An arginine stands on the last helix of bacterial arsenate reductase, its long, charged side chain flanked by a methionine and a leucine. This enzyme is our target, and we follow a 75-residue minibinder through a series of mutations, each step compared with the running best. All structures and binding outcomes here are computed, and none comes from an experiment.

Target sequence: MIQADTPKRHVLFLCTHNSARSILAEGILNDLGSERFVAHSAGSQPAGQPNPHALELLSSRGIDTSSMRSKSWDEFAQPDAPRIDFIFTVCDNAAGETCPIWPGHPAKAHWGVPDPSQVRGEPEEVRKAFLQTYLQLRTRIELFLDLPLEKLEVADAQQRLQEMANRLRARGQ

Starting binder: QSYEEIETRYAFEEATVSLLRDMNQAWNAGDSARYKRADQGRDRFDALFAKFDAAGDYDLEKAETRNQAIIDDAN

This is the structural model for those sequences.
Amino acid sequence: MIQADTPKRHVLFLCTHNSARSILAEGILNDLGSERFVAHSAGSQPAGQPNPHALELLSSRGIDTSSMRSKSWDEFAQPDAPRIDFIFTVCDNAAGETCPIWPGHPAKAHWGVPDPSQVRGEPEEVRKAFLQTYLQLRTRIELFLDLPLEKLEVADAQQRLQEMANRLRARGQ
Amino acid sequence: QSYEEIETRYAFEEATVSLLRDMNQAWNAGDSARYKRADQGRDRFDALFAKFDAAGDYDLEKAETRNQAIIDDAN
């Protein structure tokens, strides 16, 4: 039986600006998987604050956003930073974005989704774009949570994460 | 795009998740035939979605019904 005080694993979601996609992913994983995981987010070129549409959407789903920040991935390279067990990049290579490359050997996957912050138009069209991105990220996070990660070796976890990414990516995302 | 289009697209994502869960279970049990059937069902979802998208046919109830038929065949 797993004890209630078993140390949680740390997950880092990366995108370029840490304002929309990685903020949404952090909120979703902390909501759905907080018993097993601590989620973080960061960017290679942080925007300085989370996108208000991302925070509004998470809040509307009952997710606490009060501690969320847009921040540099350099914070996770500091000696006192938590060790990261899993890294997910959410940048869209198909749209020409260059994803940051995290050094080291945590389990990694690329869950590229379109950037909702690039959508222009009426506020409702922007909100729809954020909803679509939220649902895509939630689907991926739910699959991640279904893996028996406590029983898998790191290499097996990476293989399963890569297969999930490949199968979702092939749907044209 | 409408909220019905968003919900229909999400219904296809959820149907795919159902088969990916099946594939994970088949892998853990060593059941390669079940794994292959679930994987083929996923390909059928891709084909069905492409028809919905090309036609602009974003009827959530229709999508859920046809997705369930594919899931049942893949069991």

Below, residues numbered up to 75 belong to the binder, and those with higher numbers to the target. The starting binder cannot be placed on the target with confidence.

## Step 1: S2Y

Once S2Y is in the sequence, predicted affinity is lower. This position lies in the binder's opening loop. Neither version has a reliable pose, so contacts cannot explain the drop, and Ser2 stays.

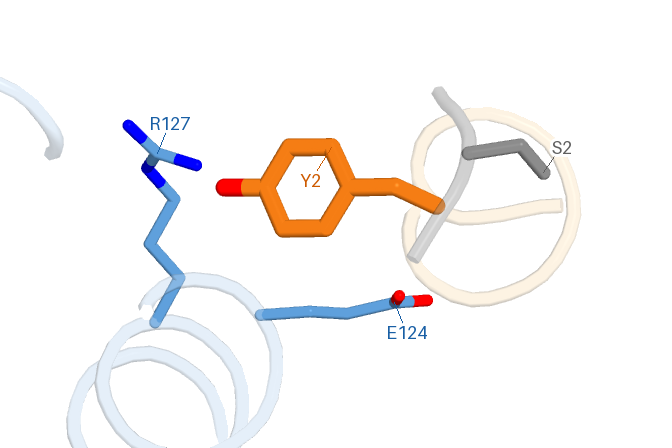
S2Y near target Glu124 and Arg127, with the old binder laid onto the new pose, the old side chain gray, the new one orange and target residues blue. Here and below, any dashes link polar atoms that lie close in one sampled model; the text counts only contacts that most of the models share.

## Step 2: R42L

The predicted effect of R42L on binding is favorable. The binder now takes a credible pose, with Leu42 in helix 2 resting against target Arg167 and making a backbone hydrogen bond to it. The original arginine plausibly repelled that positive side chain, whereas leucine can lie along its hydrocarbon stem. R42L is carried forward.

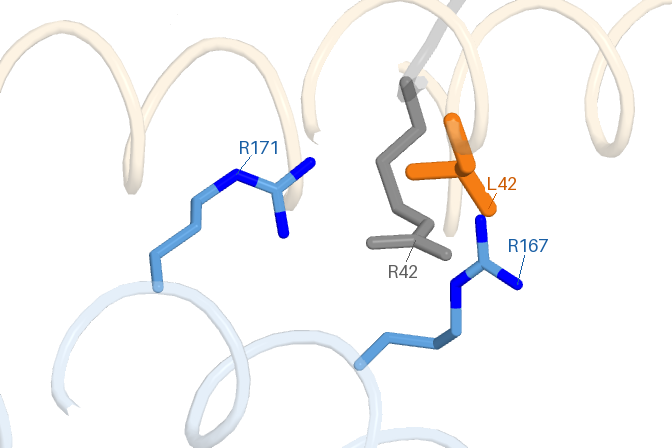
R42L beside target Arg167 and Arg171.

## Step 3: Y10D and N28I

Relative to the running best, Y10D with N28I is predicted to strongly disfavor complex formation. In helix 1, Tyr10 had leaned on target Leu135 and Asn28 on Pro148, and now the whole pose is uncertain. Replacing an aromatic ring with a charge beside leucine is a likely cost, but the mutations are not separated. Neither is kept.

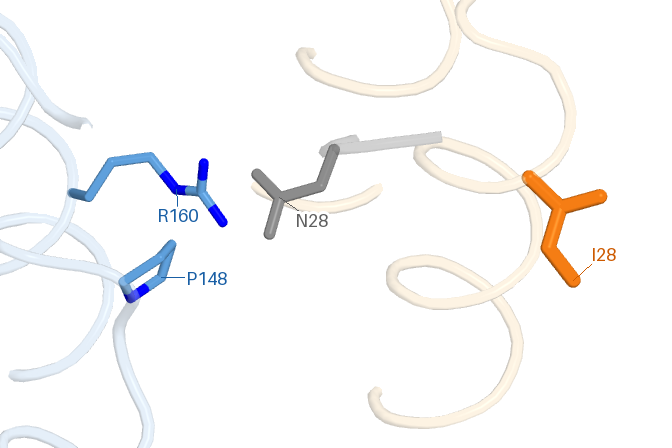
N28I near target Pro148 and Arg160, with the variant laid onto the earlier pose.

## Step 4: Q1M

Q1M moves predicted binding in no clear direction. Gln1 only grazes target Gln132, while methionine settles against it. Elsewhere, Tyr3 reaches target Glu124 and Asn28 hydrogen-bonds to Arg160. The added contacts bring no evident benefit, and the running best stands.

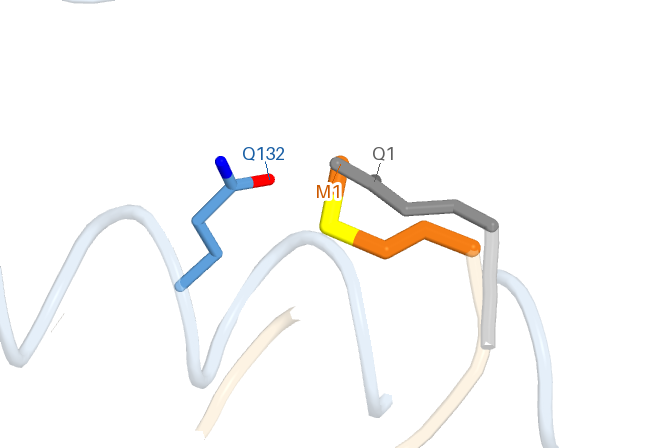
Q1M beside target Gln132.

## Step 5: N28M

Between N28M and the running best, the predicted advantage goes to the variant. Asn28 touched target Pro148, whereas Met28 covers Leu147 too, and Thr16 gains contact with Arg167. A flexible, nonpolar side chain probably suits this hydrophobic loop better than an amide. N28M is kept.

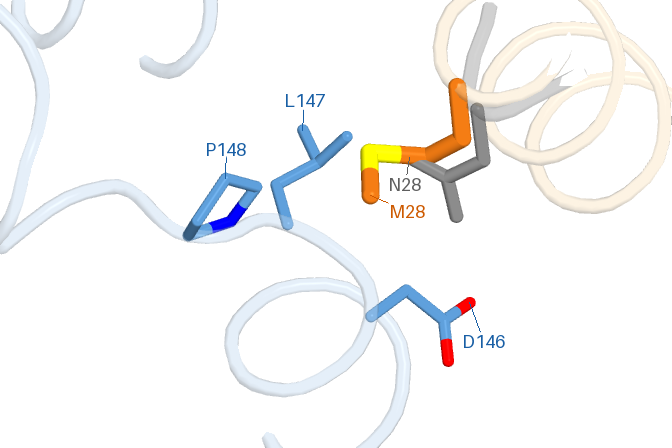
N28M near target Asp146, Leu147 and Pro148, with the old binder laid onto the new pose.

## Step 6: E14Q

With E14Q in place, expected affinity is about the same. Glu14 in helix 1 has no consistent partner. Gln14 hydrogen-bonds to target Thr139, but the contact between Thr16 and Arg167 disappears, perhaps offsetting the gain. The running best is unchanged.

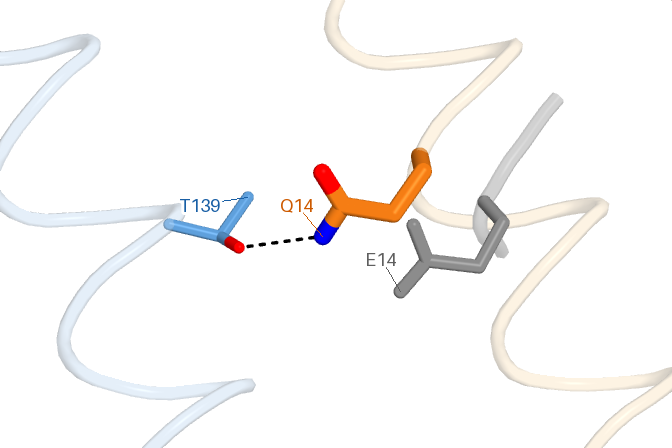
E14Q beside target Thr139.

## Step 7: R21Y

The computed effect of R21Y on binding is severely detrimental. Arg21 in helix 1 forms a salt bridge with target Glu142 and lies against Leu143. With tyrosine, no dependable pose remains. The ring offers nonpolar surface but no positive charge, which this acidic stretch seems to need. Arg21 stays.

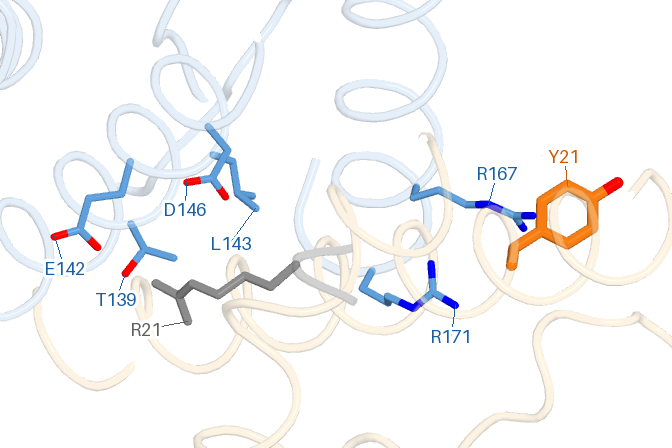
R21Y among target Thr139, Glu142, Leu143, Asp146, Arg167 and Arg171, with the variant laid onto the earlier pose.

## Step 8: F12Y, M23E and D46M

Together, F12Y, M23E and D46M seem to leave modelled complex formation unaffected. Either ring at position 12 only brushes target Arg171. Position 23 trades packing against Glu163 for a salt bridge with Arg160, while position 46 gives up salt bridges with Arg167 and Arg171 to rest on Ala170 and Arg171.

The binder's N-terminal end gains contacts as Glu13, Thr16 and Leu20 lose some. These exchanges may cancel, and none of the mutations is kept.

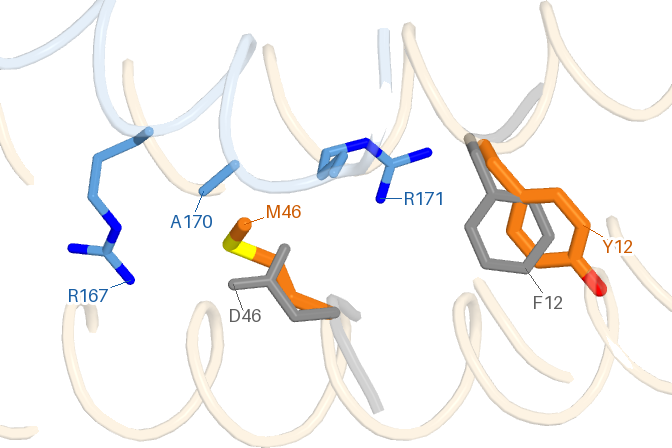
D46M and F12Y near target Arg167, Ala170 and Arg171, with the old binder laid onto the new pose.

## Step 9: E13D and L20Y

E13D and L20Y send predicted binding sharply upward. Both lie in helix 1, and the pose shifts. Glu13 had engaged target Gln136 and Arg140. The shorter Asp13 instead forms a salt bridge with Arg171, hydrogen-bonds to Gln173 and nestles against Thr139 and Leu168. Tyr20 retains leucine's contacts with Leu143, Met164 and Arg167, loses Leu168, and adds a hydrogen bond to Arg167.

Farther away, Gln1 and Tyr3 gain hydrogen bonds to target Lys128 and Glu124, while Thr16, Val17 and Tyr35 lose contacts. A better polar fit to the target's last helix may explain the gain, though neither mutation can take sole credit. Both are carried forward.

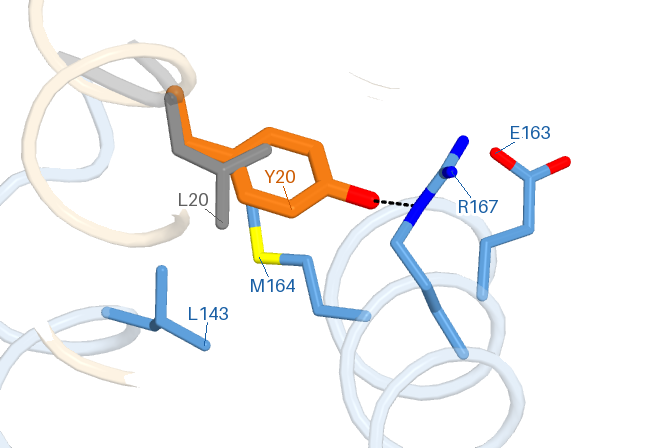
L20Y near target Leu143, Glu163, Met164 and Arg167, with the old binder laid onto the new pose.

## Step 10: Y3A, I6T and R9S

Against Y3A, I6T and R9S, the running best has a large predicted advantage. Tyr3 and Ile6 had covered target Lys128 and Leu131, with Tyr3 also bonding to Glu124, and Arg9 had hydrogen-bonded to Gln173. Their smaller replacements make glancing contact at most, and Asp13 loses its salt bridge with Arg171. Trimming this face of helix 1 probably loosens its seating. All three mutations are dropped.

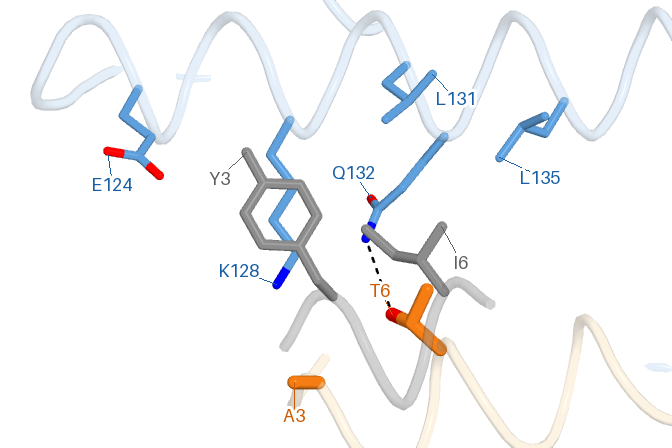
I6T and Y3A near target Glu124, Lys128, Leu131, Gln132 and Leu135.

## Step 11: I6E and D13N

Once I6E and D13N are introduced, predicted affinity is far lower. Glu6 gains a salt bridge with target Lys128 but abandons Leu131. Neutral Asn13 hydrogen-bonds to Thr139 and Gln173 but loses Leu168 and the salt bridge with Arg171. Tyr3 also lets go of Glu124. The new polar contacts apparently cannot repay the lost packing and charge pairing, so neither mutation is kept.

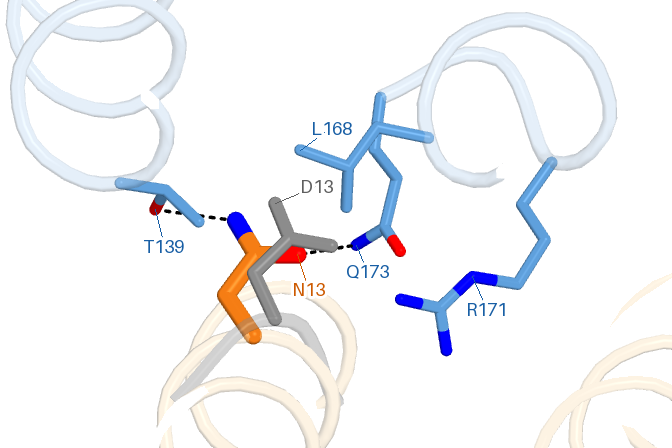
D13N among target Thr139, Leu168, Arg171 and Gln173.

## Step 12: V17F, F45N and D46E

The combined effect of V17F, F45N and D46E on modelled binding is very detrimental. Phe17 meets target Leu143 as valine did, Asn45 loses a faint contact with Arg171, and Glu46 pairs with Arg171 alone, leaving Arg167 to binder Asp39. Tyr10 loses its hydrogen bond to Arg138, and Asp13 its packing on Thr139 and Leu168. Extra bulk at 17 might displace helix 1, but the helix 2 mutations could equally matter. The running best stands.

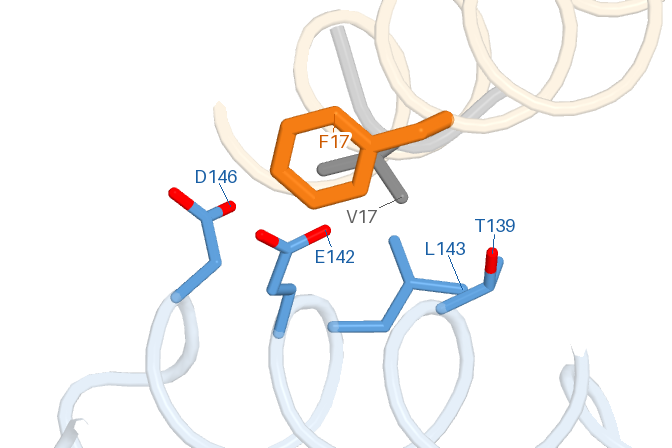
V17F near target Thr139, Glu142, Leu143 and Asp146.

## Step 13: Q1P, E14Q and F45V

Compared with the running best, Q1P, E14Q and F45V are predicted to favor complex formation. Pro1 preserves the backbone hydrogen bond to target Lys128, and position 45 still only skims Arg171. Gln14 removes a negative charge close to target Glu142. That relief may matter more in the shifted pose than in step 6, where E14Q alone was neutral, but its contribution is not isolated here. All three are kept.

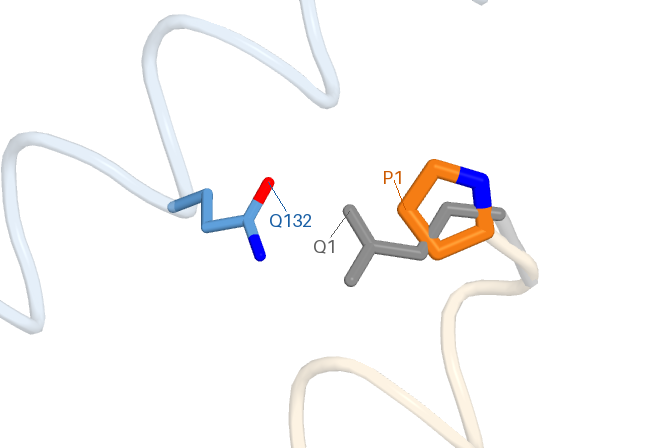
Q1P near target Gln132.

## Step 14: S2D and Y3E

S2D with Y3E ties the running best in predicted binding. Position 2 stays at the fringe of target Lys128. Glu3 loses tyrosine's hydrogen bond to Glu124, now a like-charged neighbor, and its packing on Lys128. It still touches Leu131 and gains a salt bridge with Arg127, which may compensate. Neither mutation is adopted.

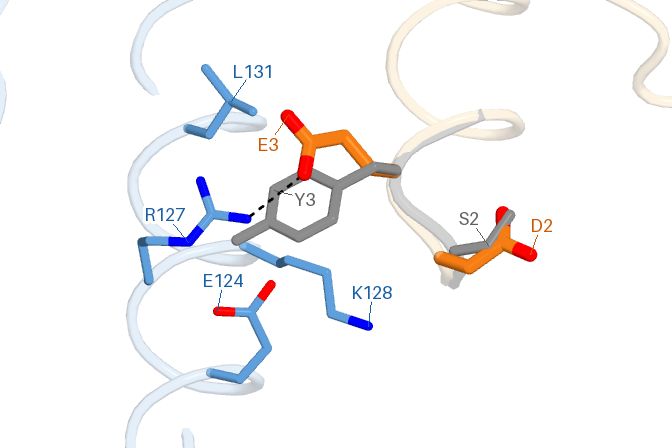
Y3E and S2D near target Glu124, Arg127, Lys128 and Leu131.

## Step 15: F49D

With F49D in the sequence, expected affinity is essentially unchanged. Phenylalanine and aspartate both rest against target Arg171, suggesting that this helix 2 position tolerates quite different chemistry. Phe49 stays.

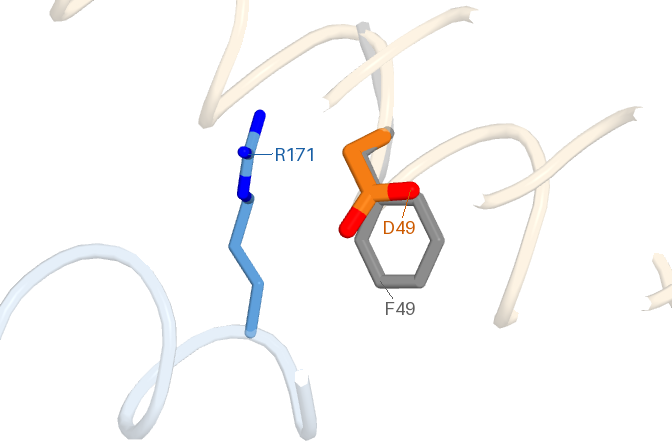
F49D beside target Arg171.

## What this target wants

The best design overall is that of step 13, carrying Q1P, E13D, E14Q, L20Y, N28M, R42L and F45V. It has a confidently modelled interface and is predicted to bind far better than the start.

Final binder: PSYEEIETRYAFDQATVSLYRDMNQAWMAGDSARYKRADQGLDRVDALFAKFDAAGDYDLEKAETRNQAIIDDAN

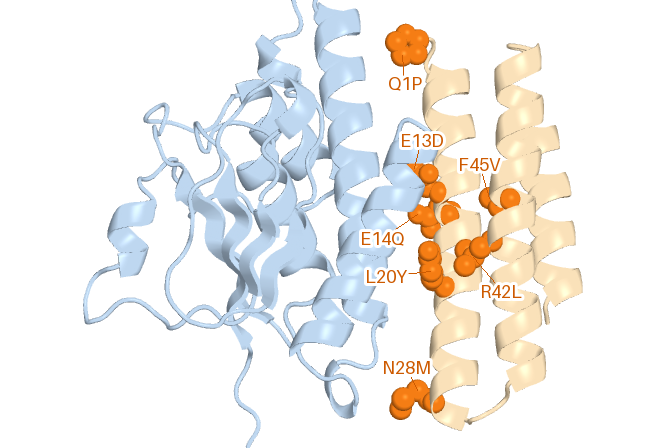
The final complex, with the target pale blue, the binder pale orange and side chains that differ from the start as orange spheres.

The predictions favor a first helix that covers the target's nonpolar patches: Ile6 on Leu131, Tyr10 on Leu135, Val17 and Tyr20 on Leu143, and Trp27 and Met28 around Pro148. They also favor matched charges. Binder Asp13, Asp43 and Asp46 face target Arg167 and Arg171, supported by a hydrogen-bonding tyrosine at 20 and a nonpolar leucine at 42. Binder Arg21 meets the acidic stretch, pairing with Asp146 in the final pose.

The same predictions argue against arginine at 42, tyrosine at 21 and, more tentatively, a negative charge at 14. Combinations that strip packing from positions 6 and 10 or disturb Asp13 fare badly, while positions 3 and 49 appear to allow some variety where contact with the target is retained.